Interviewer: The target is a response regulator from Chloroflexota, or possibly one domain of it: MNQRLQILSIEDDPEMSGLIQLIFERLGHRVIGAKRGEFGLEFIKSLQPDILLLDIMLPDINGWEIYRQMKEDEDLADIPVIIVSARSQARDAAAGLKVVGNDQYVEKPFDVQKLVGAVDRVLEAVA

The starting binder is a 122-residue nanobody: DVQLVESGGGSVQAGGSLRLSCAASGRTDNILAMAWFRQAPGKEREFVVAIDRERGKTSYADSVKGRFTISVDNAKDTVYLQMNSLKPEDTAVYYCAAVVIDPRTSQIDPYWGLGTQVTVSS

Where does it sit?

Designer: On the target's strand from R30 to A34 and the neighbouring stretch from E38 to Q48. The binder's CDR3 pairs with the backbone of target G33 through S106 and I108, while CDR2 lies around target S46 to Q48. Numbering is sequential along each chain, with no antibody scheme. All structures and binding outcomes here are computed, not measured.

Interviewer: Does D52N give the target a stronger partner than the starting design?

Designer: Yes, it is predicted to. In CDR2, D52 only grazes the target, whereas N52 hydrogen-bonds to the backbone of target L47. An amide can donate a hydrogen bond that a carboxylate cannot, which probably explains the gain. This design becomes the template, the best so far and the base for further edits.

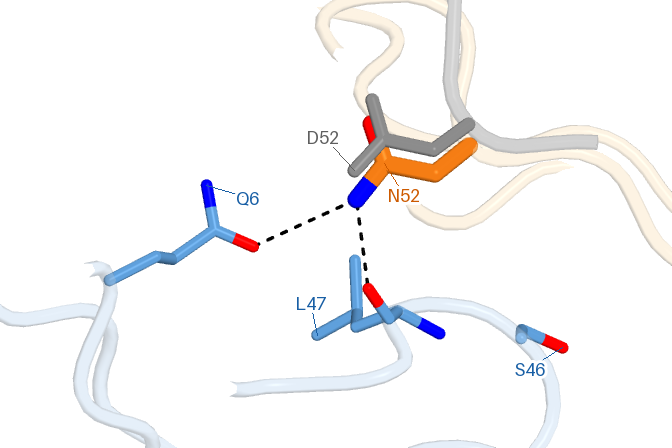
D52N, with the old side chain in gray, the new one in orange, and target Q6, S46 and L47 in blue. Throughout, dashed lines are the polar contacts of just the one model drawn; the text counts only contacts that most of the models share.

Interviewer: Can N52M, E54W and V99M together be regarded as beneficial?

Designer: No, they are predicted to be very detrimental. No reliable pose emerges, so the new contacts are unknown. The edits remove N52's amide and E54's charge, which pairs with target R30, and alter a CDR3 side chain resting on target F43 and L47.

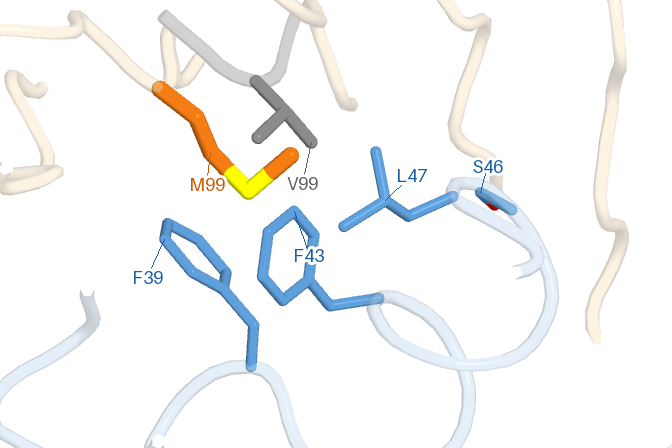
V99M beside target F39, F43, S46 and L47.

Interviewer: Are L32I, E54N, S106N and I108L tolerated without loss of affinity?

Designer: No, predicted affinity falls sharply, and the binder cannot be placed with confidence. The design gives up the charge facing target R30 and changes both residues that pair with target G33, but no single edit can be blamed.

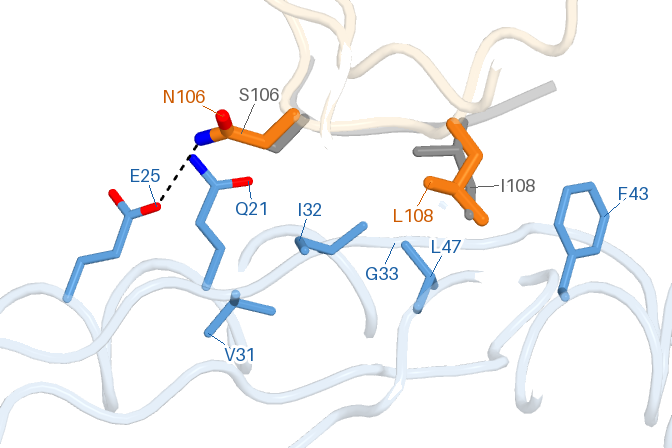
I108L and S106N near target Q21, E25, I32, G33 and F43.

Interviewer: Does I108L alone bind better or worse than the template?

Designer: Far worse, by prediction. I108 nestles against target I32, A34 and F43. Leucine keeps the backbone bond but leaves target A34, while binder V99 and P110 lose their contacts with target L47 and F43, respectively. Both side chains are hydrophobic and equal in size, so I infer that isoleucine's branching fits this patch better.

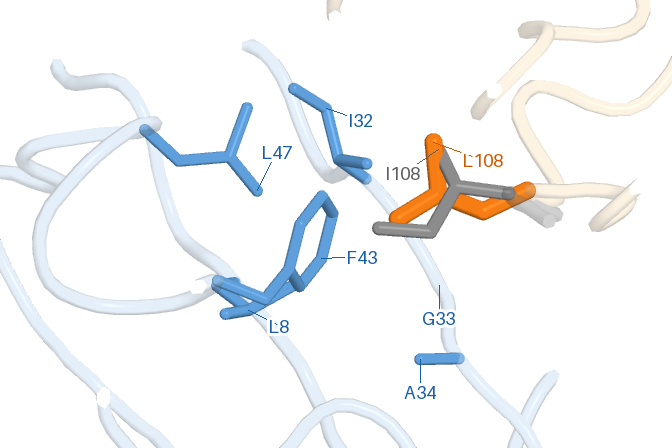
I108L among target I32, G33, A34 and F43.

Interviewer: With A33W, S59Y and I108K, does the binder hold more tightly or more loosely?

Designer: Much more loosely, the predictions say, with no dependable pose. Lysine would bring a charge into I108's hydrophobic patch, and tryptophan in CDR1 might crowd target S46, but both explanations are conjecture.

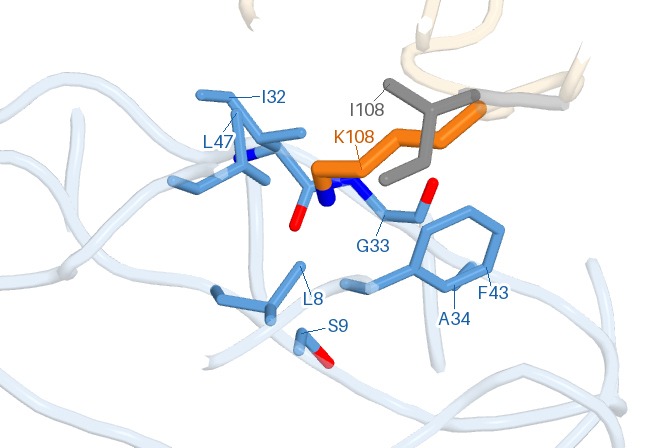
I108K, laid onto the template's pose, near target I32, A34, F43 and L47.

Interviewer: Does A50D make a stronger partner?

Designer: No, a weaker one is predicted. This CDR2 alanine lies against target S46, and aspartate adds a hydrogen bond there. However, binder A33 loses its contact with that serine, and I108 its contact with target F43. Confining a charge at the interface may cost more than the bond repays.

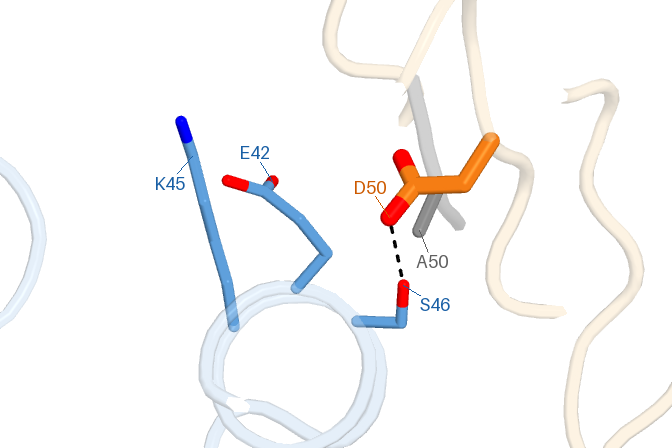
A50D beside target E42, K45 and S46.

Interviewer: Do E54D, K57R and I108L benefit engagement of the target?

Designer: No, the computed effect is strongly detrimental. D54 preserves the salt bridge to target R30, and R57 still leans on target Q48. L108 loses target F43 this time. Since I108L does comparable harm alone, it is the likeliest cause.

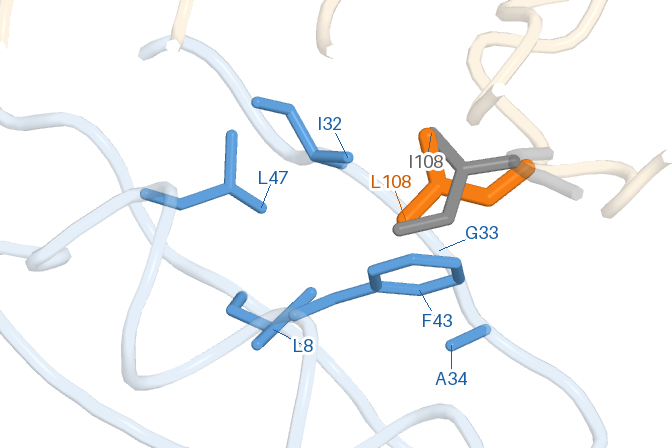
I108L with target L8, I32, A34 and F43.

Interviewer: Can the template take E54W, T105H and Q107H without losing affinity?

Designer: No, a large loss is expected. W54 trades the salt bridge for packing against target Q6 and L47. In CDR3, H105 finds no lasting contact where threonine skims target Q21, and H107 nearly lets go of target G33. The lost charge pair may matter, though it is not isolated.

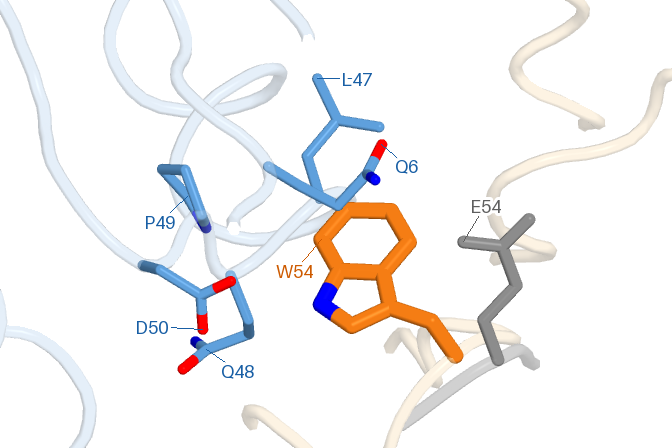
E54W, with the old binder laid onto the new pose, near target Q6, L47 and Q48.

Interviewer: Suppose I'm considering ordering the design with A33L, R55K and K57N. Is it better or worse?

Designer: Better; predicted binding improves, and this becomes the template. In CDR1, L33 reaches target F43 as well as the S46 that alanine touches. N57 stays against target Q48 and adds a hydrogen bond to the backbone of target S46. K55 keeps the bond to target Q48's backbone but drops the salt bridge to target D50. Added packing and backbone bonding plausibly outweigh that loss, though the edits share the credit.

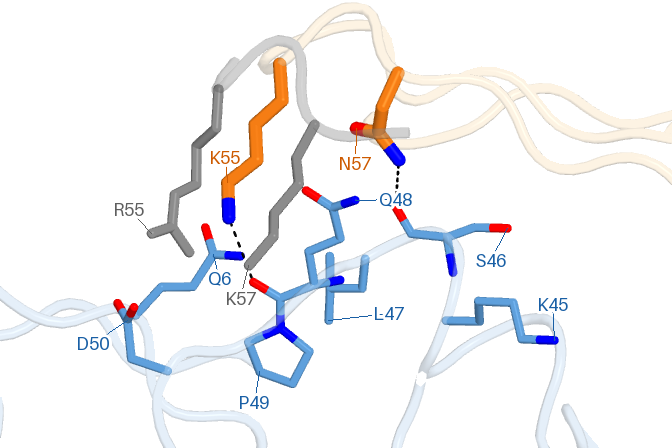
R55K and K57N beside target S46, L47, Q48 and D50.

Interviewer: Do S59I, I101L, S106Y and Q107N tighten or loosen binding?

Designer: They loosen it, as modelled. I59 gains packing on target K45 and S46, and N107 bonds to target S17. But Y106 lacks serine's hydrogen bonds to target Q21, E25 and the V31 backbone, and L101 draws away from target I32. Losing those polar links may be the greater cost.

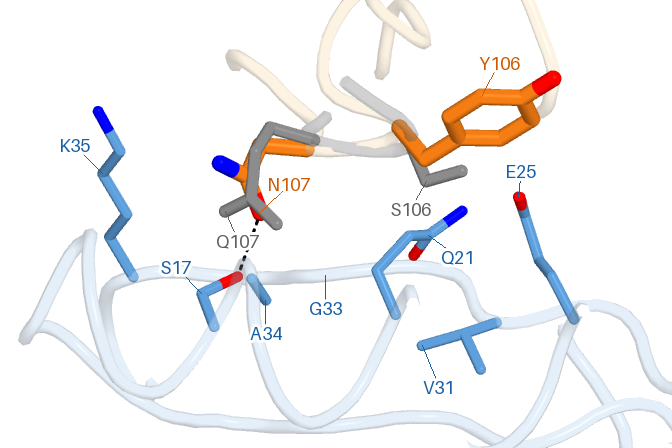
S106Y and Q107N near target S17, Q21, E25 and K35.

Interviewer: Do S59G, I101G and P110I give the target a stronger partner?

Designer: No, a far weaker one is predicted, without a trustworthy pose. In the template, I101 touches target I32 and P110 touches target F39. Adding glycine and removing proline could leave CDR3 too flexible to present those surfaces.

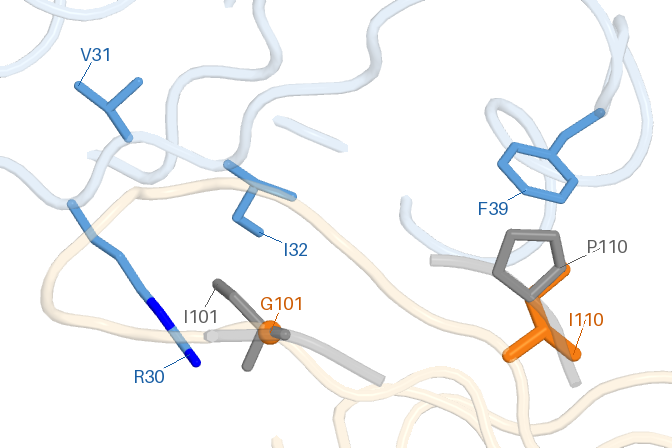
P110I and I101G near target R30, I32 and F39.

Interviewer: Are L32I, T105G and S106N beneficial?

Designer: No, they are computed to be highly detrimental. In CDR1, the new isoleucine loses leucine's contact with target I32. N106 still bonds to target E25 and G33, but no longer to target Q21 or V31. G105's backbone bonds to target Q21 while binder R104's stops doing so. The damage may be spread across both loops.

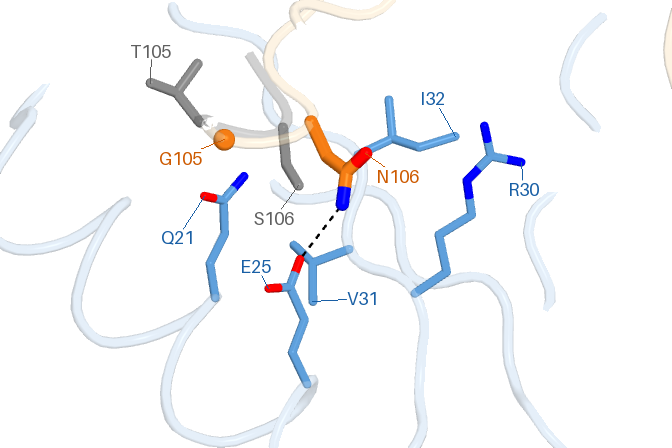
S106N and T105G beside target Q21, E25 and V31.

Interviewer: Is affinity preserved with A50T, I101F, S106N and I108M?

Designer: No, predicted affinity drops steeply. T50 gains contacts with target F43 and S46, F101 stays on target I32, and N106 keeps most of serine's bonds. M108 shifts from target A34 and F43 to target I32, F39 and L47. Replacing I108 is again suspect, but the contacts do not clearly explain so large a drop.

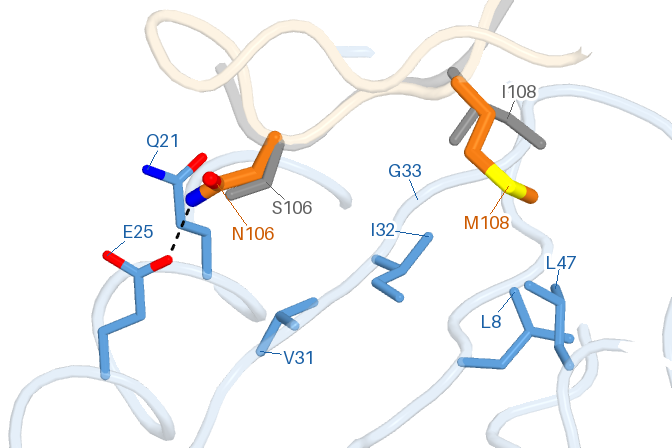
S106N and I108M near target Q21, E25, I32 and L47.

Interviewer: Does a design with S59E, V99F, I101L and S106K bind better or worse?

Designer: Better, by prediction, and it becomes the template. K106 exchanges serine's side-chain hydrogen bonds for a salt bridge to target E25, keeping the backbone pairing. F99 covers target E38 and F39, where valine meets target F39 and F43. E59 settles against target K45 and S46, which serine only brushes, while L101 loses its packing on target I32. Charge pairing and aromatic packing are plausible gains, but neither is isolated.

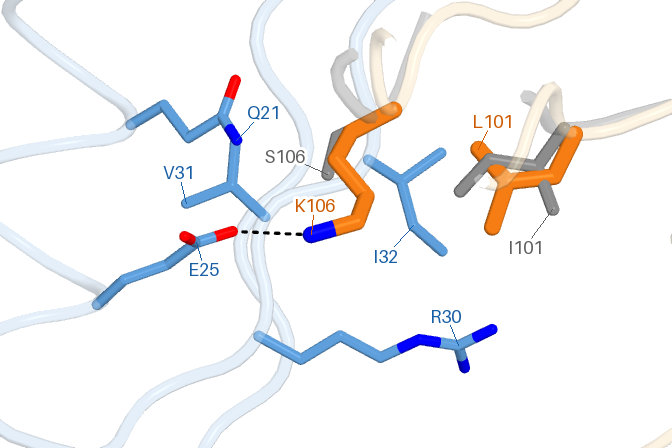
S106K and I101L beside target Q21, E25, R30 and I32.

Interviewer: Is binding tighter or looser with L33Q, N52Y, E54W and N57S?

Designer: Much looser, as computed, and no convincing pose remains. The edits make a hydrophobic contact residue polar, replace both asparagines that bond to target S46's backbone, and remove the acid facing target R30. Any of these could contribute.

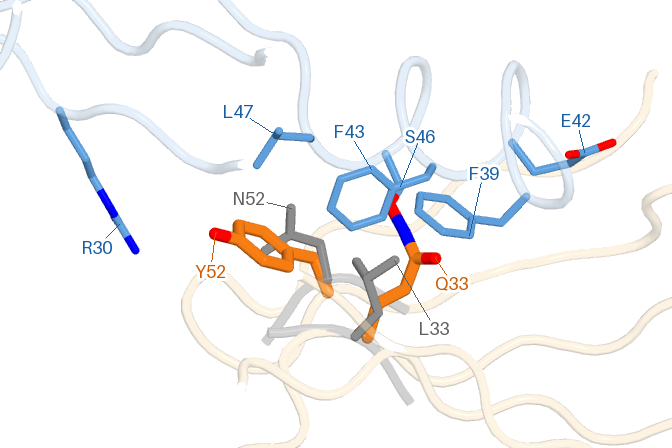
L33Q and N52Y near target F43, S46 and L47.

Interviewer: Which design comes out best overall?

Designer: The one carrying A33L, D52N, R55K, K57N, S59E, V99F, I101L and S106K. It has a confidently modelled interface and is predicted to bind far better than the start: DVQLVESGGGSVQAGGSLRLSCAASGRTDNILLMAWFRQAPGKEREFVVAINREKGNTEYADSVKGRFTISVDNAKDTVYLQMNSLKPEDTAVYYCAAFVLDPRTKQIDPYWGLGTQVTVSS

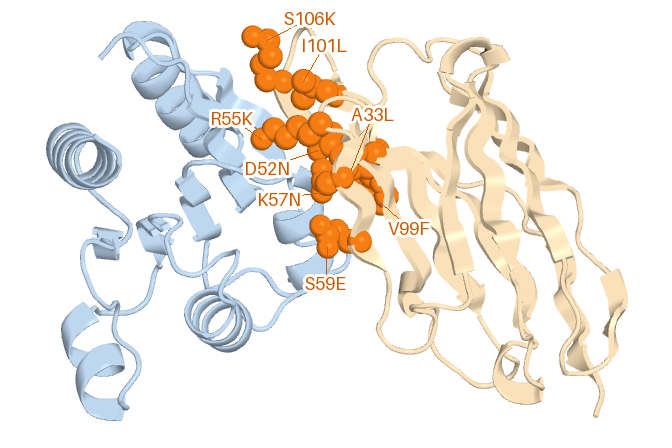
The whole final complex, with the target in pale blue, the binder in pale orange, and side chains that differ from the start as orange spheres.

Interviewer: What does this target want from a binder?

Designer: The predictions favor a CDR3 backbone paired with target G33, isoleucine at binder position 108 against target I32 and F43, and asparagine at 52 facing the target's backbone around S46 and L47. Those two side chains are supported by single edits.

On evidence from combined edits, they also favor hydrophobic L33 on target F43 and L47, aromatic F99 on target F39, and hydrogen-bond donors K55 and N57 along the target's backbone. Complementary charges complete the site, with K106 facing target E25 and E54 facing target R30.

They disfavor replacing I108, even with leucine, and putting aspartate at binder position 50. Every design lacking an acid at 54 also fares much worse, though always alongside other edits. In these predictions, a new hydrogen bond does not guarantee a gain, and side-chain shape appears to matter even between close chemical relatives.